User: The target is the YgjP-like metallopeptidase domain-containing protein from Clostridioides difficile.

Target sequence: MKDILKKWYKSESEKIVIEKLQKLKNKSEIMNSLTPACIKVKEQNKRWGSCTSKGNIYINSKISMTRPKSIEYILVHEFSHLVHMNHSKEFYKFVGRIMPSYKEEEVWLKNNSYKLKL

Starting minibinder: HEEEETEEARERRYRRFIRRQYRALGLPPPEDDSDDAVQALLDALEDNEEQQQANANDDNRIVAFRMPPP

Folding the sequences together gives this model.
């Protein structure tokens, strides 16, 4: 049961990532200029995503359980780490150039993450 | 000789960084830098504030978009 649900969430999240990334790249030249070495959907228990200095981006398989704008922010957040491998003021300025509304999503994710228990 | 660093050399430096992190946390180092090894390192780092501080400026670092604890 649990493994079937995890595979379903992974499959759904992969479809969502592809769709959302295409839309983000179409509307943002900055986003379109960012090329990770790879993007993978993985189950992660304590984080929405992660990024390595090699440019590998991991997206939590549970993103299908969040809302569309929050998914957009998670993707922008992780892609912004290709330029700023930290959570500095400069990182968030860069995020804001791509997605000015990101603070609303940060609040939503903080307030709603506990609901995504599997 | 930074300009001529090959992809293979970058991969080796990255694997060494991953192994150092495991050792600093008192964990047996992995054989590689697989997706699972990276994720397990991130799990361990989230529980170790001292090591997170030590790594803040490392060129081979890993960053995470953390969920708040329940």
């Amino acid at each position: 049961m649990k493994d079937i649900l995890k595979k379903w969430y992974k499959s759904e999240s992969e479809k969502i990532v592809i769709e959302k990334l295409q839309k983000l790249k179409n509307k943002s030249e900055i986003m379109n200029s960012l090329t990770p070495a790879c993007i993978k959907v993985k189950e992660q228990n304590k984080r929405w995503g992660s990024c390595t200095s090699k440019g590998n981006i991991y997206i939590n398989s549970k993103i299908s359980m969040t809302r569309p704008k929050s998914i957009e922010y998670i993707l922008v957040h992780e892609f912004s780490h290709l330029v700023h491998m930290n959570h500095s003021k400069e990182f968030y300025k860069f995020v804001g150039r791509i997605m000015p509304s990101y603070k609303e999503e940060e609040v939503w994710l903080k307030n709603n993450s506990y609901k995504l228990k599997l | 000789h930074e300009e001529e660093e090959t992809e293979e050399a970058r991969e080796r430096r990255y694997r060494r960084f991953i192994r150092r992190q495991y050792r600093a946390l008192g964990l047996p180092p992995p054989e590689d830098d697989s997706d699972d090894a990276v994720q397990a390192l991130l799990d361990a780092l989230e529980d170790n504030e001292e090591q997170q501080q030590a790594n803040a400026n490392d060129d081979n670092r890993i960053v995470a978009f953390r969920m708040p604890p329940p």

Reply: Every structure and binding outcome here comes from computation rather than experimental measurement.

User: Would a variant with p.Val63Glu and p.Pro68Ile bind better or worse than the starting design?

Reply: Worse, by prediction, so the start remains the running best. The binder's strand residue Val63 pairs backbones with target Cys51 and nestles against Cys51, His81 and Met85, while binder Pro68 rests on target Lys110 and Ser113. The variant has no reliable pose. A charge may suit Val63's partly nonpolar site poorly, though either edit could be responsible.

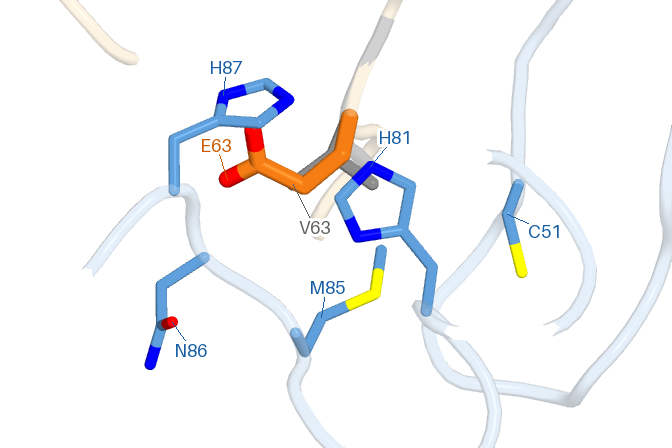
The p.Val63Glu edit near target Cys51, His81 and Met85, with the old side chain gray, the new one orange and target residues blue. These views use one predicted model apiece and draw its polar contacts as dashes; some don't hold up in repeat predictions, and the text doesn't count them.

User: After p.Gln39Asp and p.Glu49Gln, does binding go down?

Reply: Yes, predicted binding goes down. Gln39, in the binder's second helix, lies against target Gln44 and hydrogen-bonds to Arg47 and Ser50; binder Glu49 has no stable contact. The shorter aspartate may not reach those partners, but the variant's placement is too uncertain to tell.

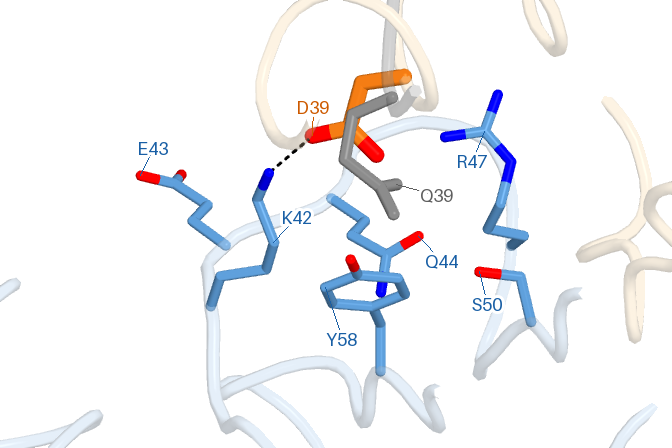
The p.Gln39Asp edit with target Gln44, Arg47 and Ser50.

User: Do p.Glu4Asn and p.Gln39Met bring stronger binding than the running best?

Reply: Yes, much stronger binding is predicted, and this becomes the running best. Binder Met39 gives up glutamine's side-chain hydrogen bonds, keeps the backbone bond to target Arg47 and the contact with Gln44, and adds packing against Lys42 and Tyr58. A flexible nonpolar chain plausibly suits that lysine stem and aromatic ring. Binder position 4 makes no lasting contact either way, although its contribution cannot be excluded.

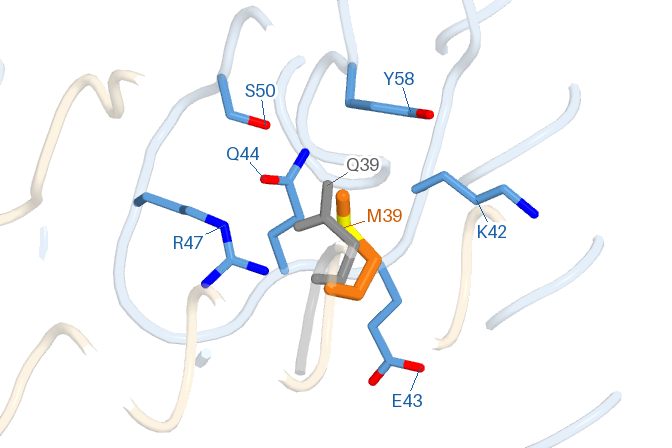
The p.Gln39Met edit with target Lys42, Gln44, Arg47 and Tyr58.

User: Evaluate p.Glu46Asp with p.Ala64Leu: better binder, worse or equivalent?

Reply: A worse binder, as modelled. In the binder's second helix, Asp46 keeps glutamate's salt bridge to target Arg47 and its contact with Lys46, and now also leans on Arg47. In the strand, Ala64 sits against target Arg47, whereas leucine only grazes it and nearby residues. Binder Val38 gains target Tyr58, but Val63 loses its packing on target Cys51, suggesting that leucine's bulk unseats the strand.

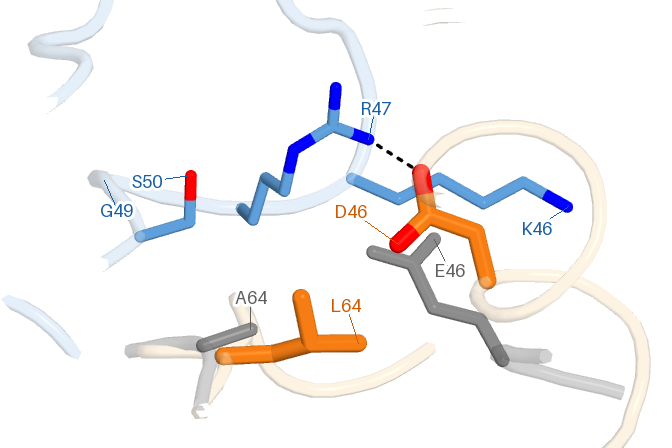
The p.Ala64Leu and p.Glu46Asp edits with target Lys46, Arg47, Gly49 and Ser50.

User: Imagine the running best with p.Met39Asp and p.Ala64Gly. How would its affinity compare?

Reply: Predicted affinity is far lower, and no dependable pose emerges. Aspartate replaces the methionine that covers target Lys42, Gln44 and Tyr58, and glycine removes the methyl group touching target Arg47. Both edits strip nonpolar surface, and glycine may also loosen the strand.

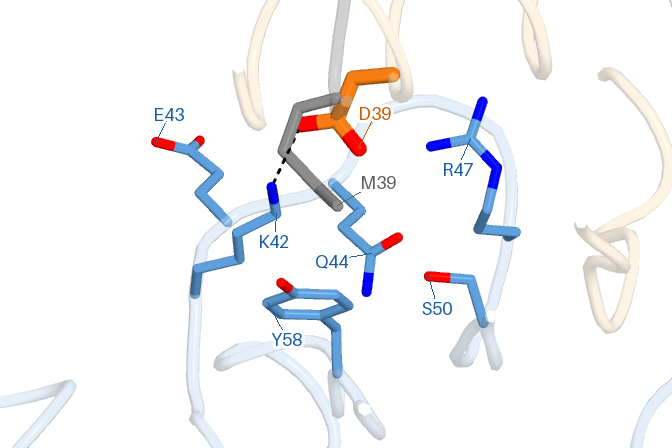
The p.Met39Asp edit with target Lys42, Gln44 and Tyr58.

User: Would p.Tyr14Gly with p.Asp43Leu bind better or worse than the running best?

Reply: Far worse, the predictions say. Tyr14, in the binder's first helix, lies on target Thr52 and Lys54, and Asp43, in the second, forms a salt bridge with target Arg47. The variant cannot be placed with confidence. Glycine has no ring to pack and leucine no charge to pair, so either loss could matter.

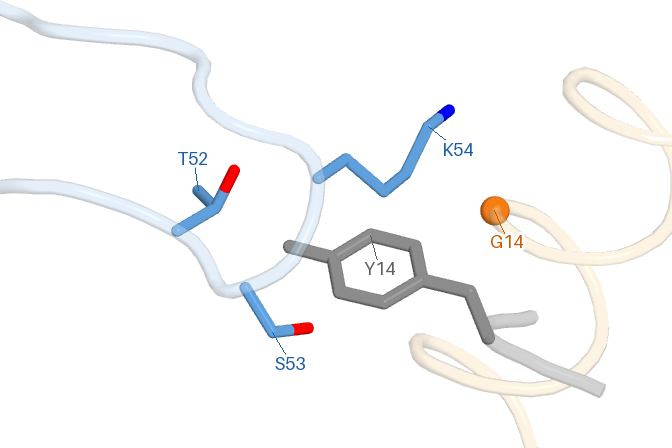
The p.Tyr14Gly edit near target Thr52 and Lys54, with the variant laid onto the earlier design's pose.

User: With p.Asp59Lys and p.Arg61Asn, does binding drop?

Reply: Yes, it is expected to drop. Both sit in the binder loop before the strand. Asp59 brushes target Ser53, while lysine makes no steady contact. Arg61 pairs backbones with target Ser53, lies against Met85 and hydrogen-bonds to that residue's backbone. Asn61 keeps the pairing and adds a hydrogen bond to Ser53 but loses Met85, perhaps for lack of reach.

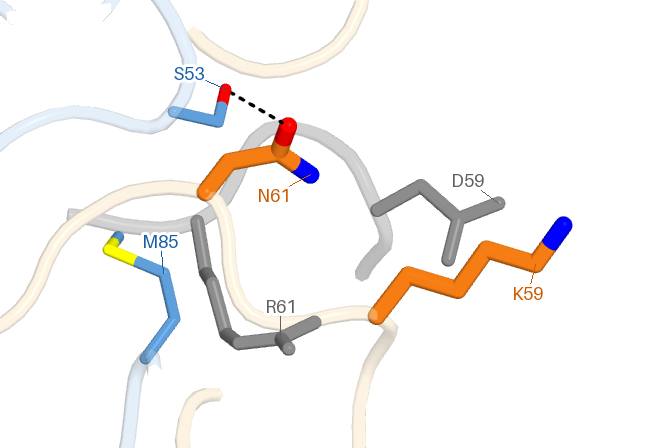
The p.Arg61Asn and p.Asp59Lys edits with target Ser53 and Met85.

User: Do p.Met39Tyr and p.Asp47Tyr strengthen binding?

Reply: No, computed binding weakens greatly, with no trustworthy pose. A rigid ring may not fit where binder Met39 threads among target Lys42, Gln44 and Tyr58. Replacing Asp47 in the same binder helix also removes the charge that pairs with target Lys46, so the two effects cannot be separated.

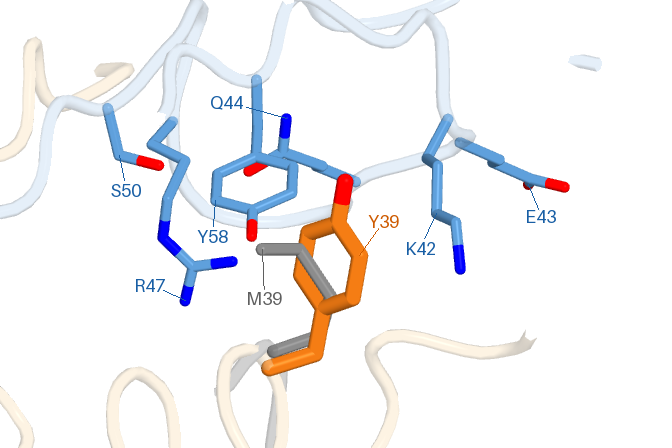
The p.Met39Tyr edit with target Lys42, Gln44 and Tyr58.

User: How does p.Glu46Asp with p.Pro70Gln rate: better, worse or equivalent?

Reply: Better, by prediction, making this the running best. Binder Asp46 again retains the salt bridge to target Arg47 and the contact with Lys46, and adds packing on Arg47. At the binder's tail, Pro70 has no steady partner, while Gln70 skims target Tyr114. Neither edit is isolated, but the result suggests that Leu64 was the liability in the earlier Asp46 variant.

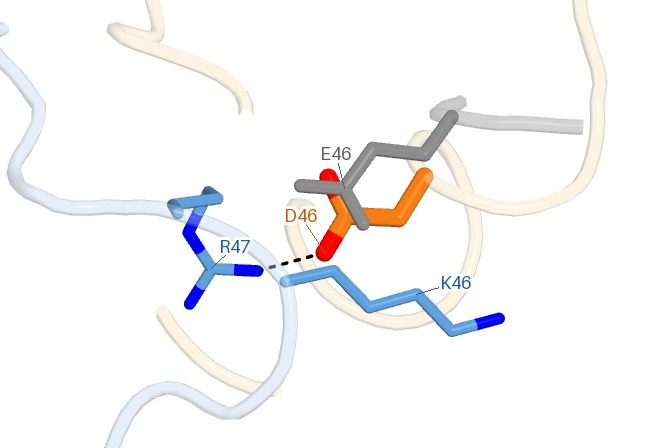
The p.Glu46Asp edit with target Lys46 and Arg47.

User: Suppose the running best carries p.Leu42Gln and p.Arg66Lys. What happens to affinity?

Reply: Modelled affinity is much lower. Gln42, in the binder's second helix, still lies against target Arg47 as leucine does, and the strand's Lys66, like arginine, only brushes the target around Lys46 and Arg47. Yet the pose shifts: binder Tyr14 leaves target Thr52 and Lys54 for Glu14, and binder Asp33 loses its salt bridge to Lys54. The edited residues' own contacts don't explain the move.

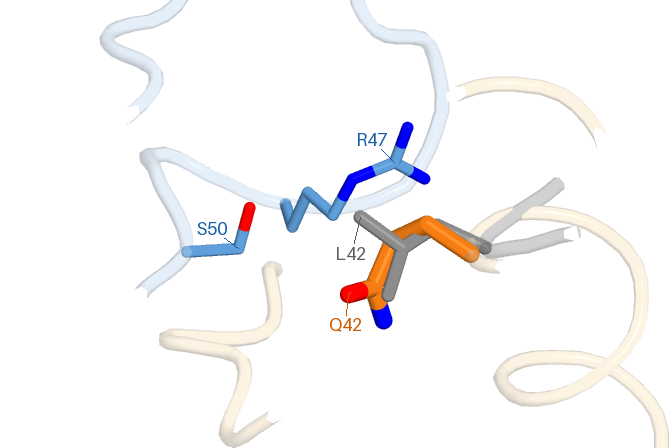
The p.Leu42Gln edit with target Arg47 and Ser50.

User: Would p.Arg10Trp with p.Asp59Gly bind better or worse?

Reply: Far worse, as computed. Arg10, in the binder's first helix, grazes target Ser53 and Lys54; tryptophan grazes Ser11 instead. Binder Gly59 stays in faint contact with target Ser53. Binder Leu42 gains target Ser50, while binder Asn60 loses its backbone hydrogen bond to Ser53. Glycine may slacken the loop, but these small changes hardly account for so large a drop.

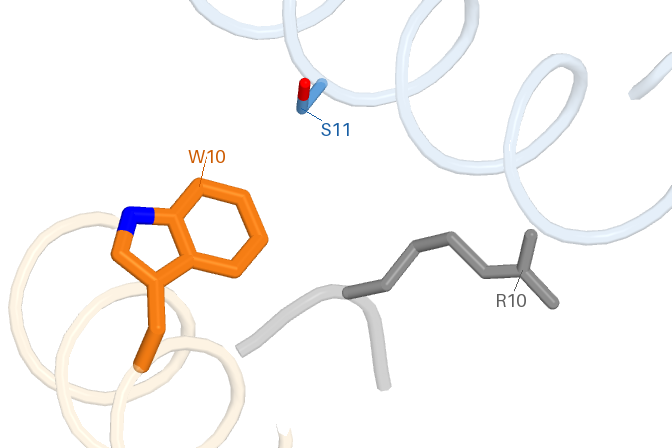
The p.Arg10Trp edit near target Ser11, with the old binder laid onto the new pose.

User: After p.Phe65Gln and p.Pro68Val, does binding fall?

Reply: Yes, predicted binding falls sharply. The binder's Phe65 pairs backbones with target Trp48 and Gly49 and sets its ring among Trp48, Tyr73, Ile74, His77 and Leu109. Glutamine keeps the pairing and gains hydrogen bonds with target His77 and Glu78, but loses Ile74 and Leu109. Binder Val68 gives up proline's contact with target Lys110, and the pose shifts. Polar bonds probably cannot replace a ring in this hydrophobic pocket, though both edits may contribute.

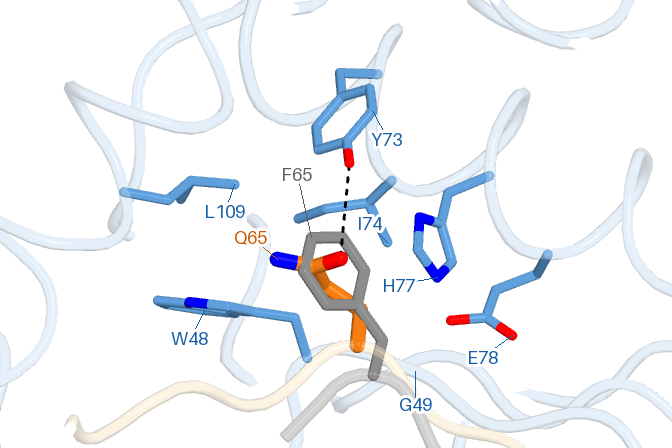
The p.Phe65Gln edit with target Trp48, Tyr73, Ile74, His77, Glu78 and Leu109.

User: Do p.Glu11Ala and p.Ala64Ser give stronger binding?

Reply: No, binding is predicted to weaken. In the binder's first helix, Glu11 lightly touches target Lys54, and alanine loses that contact. Binder Ser64 still sits against target Arg47, but binder Asp46 stops packing there. Lost charge attraction or a poorly accommodated hydroxyl could be the cause.

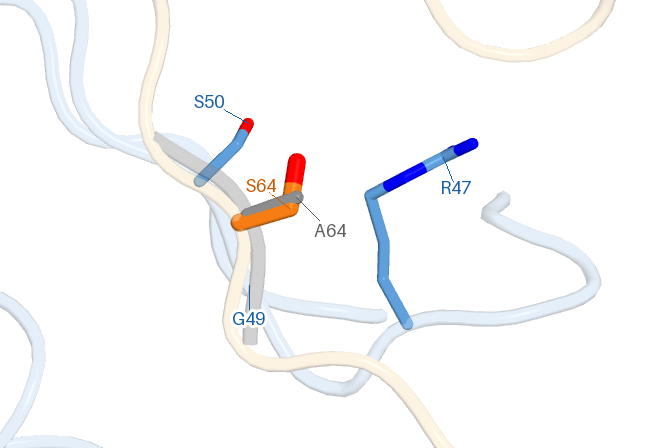
The p.Ala64Ser edit with target Arg47, Gly49 and Ser50.

User: Evaluate p.Arg61Ile with p.Ala64Asn: better, worse or equivalent?

Reply: Much worse, in the model. Binder Ile61 keeps the backbone pairing with target Ser53 but loses Met85. Binder Asn64 stays against target Arg47 and adds hydrogen bonds to it and Ser50. Despite small gains elsewhere, salt bridges break between binder Asp35 and target Lys42, and between binder Asp43 and target Arg47. The new bonds may come at the expense of the second helix's seating.

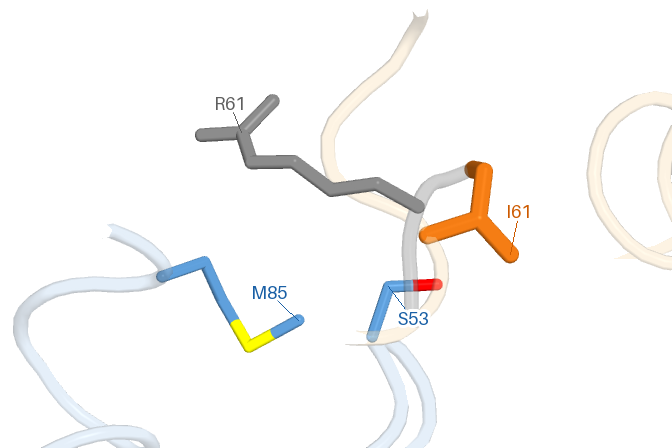
The p.Arg61Ile edit with target Ser53 and Met85.

User: Imagine p.Asp35Tyr and p.Phe65Val on the running best. How would affinity compare?

Reply: Expected affinity is far lower, and the binder finds no convincing pose. Asp35, in its second helix, forms salt bridges with target Lys40 and Lys42 and a hydrogen bond with Tyr58. Tyrosine lacks that charge, and valine is probably too small for the pocket that binder Phe65 fills. Either could be costly.

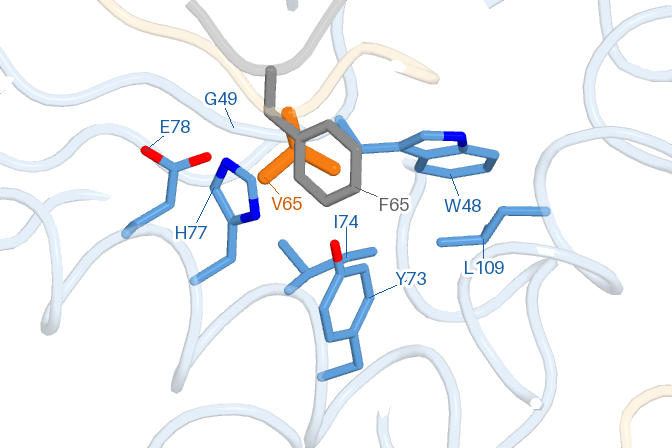
The p.Phe65Val edit with target Trp48, Tyr73, Ile74, His77 and Leu109.

User: Would p.Tyr14Trp with p.Ile18Leu bind better or worse than the running best?

Reply: Better, by prediction, so it becomes the running best. Binder Trp14 lies on target Thr52 and Lys54 as tyrosine does, while position 18 in the same helix has no steady target contact either way. Binder Leu42 and Arg61 gain packing on target Ser50 and Ser53, respectively, though some contacts lapse, including binder Asp33's salt bridge to target Lys54. The broader ring may cover its patch better, but Leu18 could help by adjusting the fold.

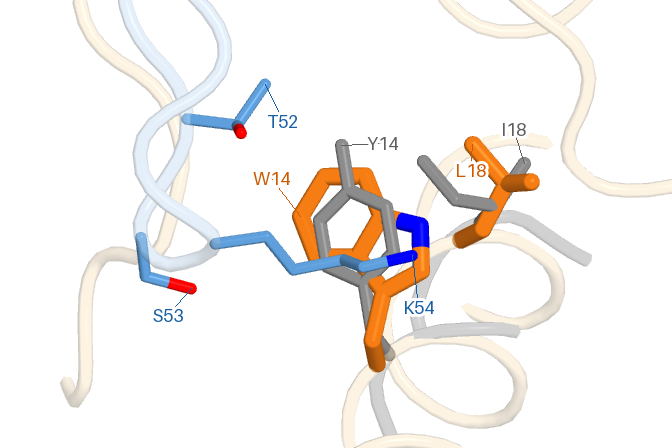
The p.Tyr14Trp and p.Ile18Leu edits with target Thr52, Ser53 and Lys54.

User: Which design is best overall?

Reply: That last variant, which carries p.Glu4Asn, p.Tyr14Trp, p.Ile18Leu, p.Gln39Met, p.Glu46Asp and p.Pro70Gln. It is predicted to bind far better than the start, with a confidently modelled interface.

Final sequence: HEENETEEARERRWRRFLRRQYRALGLPPPEDDSDDAVMALLDALDDNEEQQQANANDDNRIVAFRMPPQ

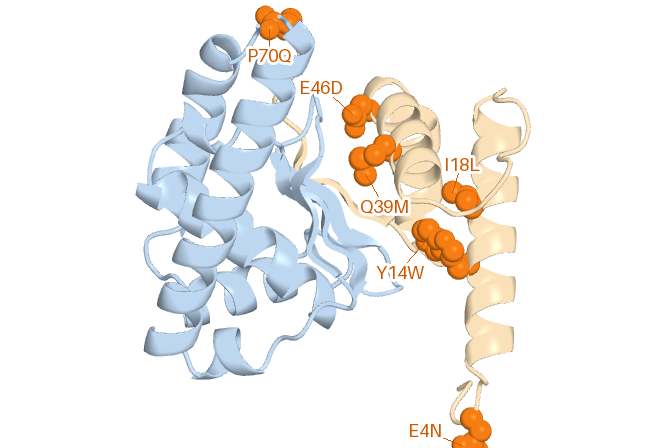
The whole final complex, with the target pale blue, the binder pale orange and side chains that differ from the start as orange spheres.

User: What does this target want from a binder?

Reply: Since the edits come in pairs, each preference is an inference. The predictions favor a binder strand that pairs with the target's backbone, with nonpolar Val63 against target Cys51, His81 and Met85, small Ala64 beside target Arg47, and aromatic Phe65 in the pocket around target Trp48. Binder Arg61 and Met67 extend the backbone pairing at either end.

On the binder's second helix, they favor acids at 35, 43, 46 and 47 facing target Lys40, Lys42, Lys46 and Arg47, with flexible, nonpolar Met39 against target Tyr58 and Leu42 against target Arg47. On the first helix, they favor a large aromatic at 14 over target Thr52 and Lys54, with acidic Glu11 nearby.

They disfavor variants with a charge at binder position 63, a small or polar residue at 65, aspartate or tyrosine at 39, glycine at 14, or replacements for Ala64, Arg61 or the acids at 35, 43 and 47. Extra hydrogen bonds do not appear to make up for lost packing or salt bridges.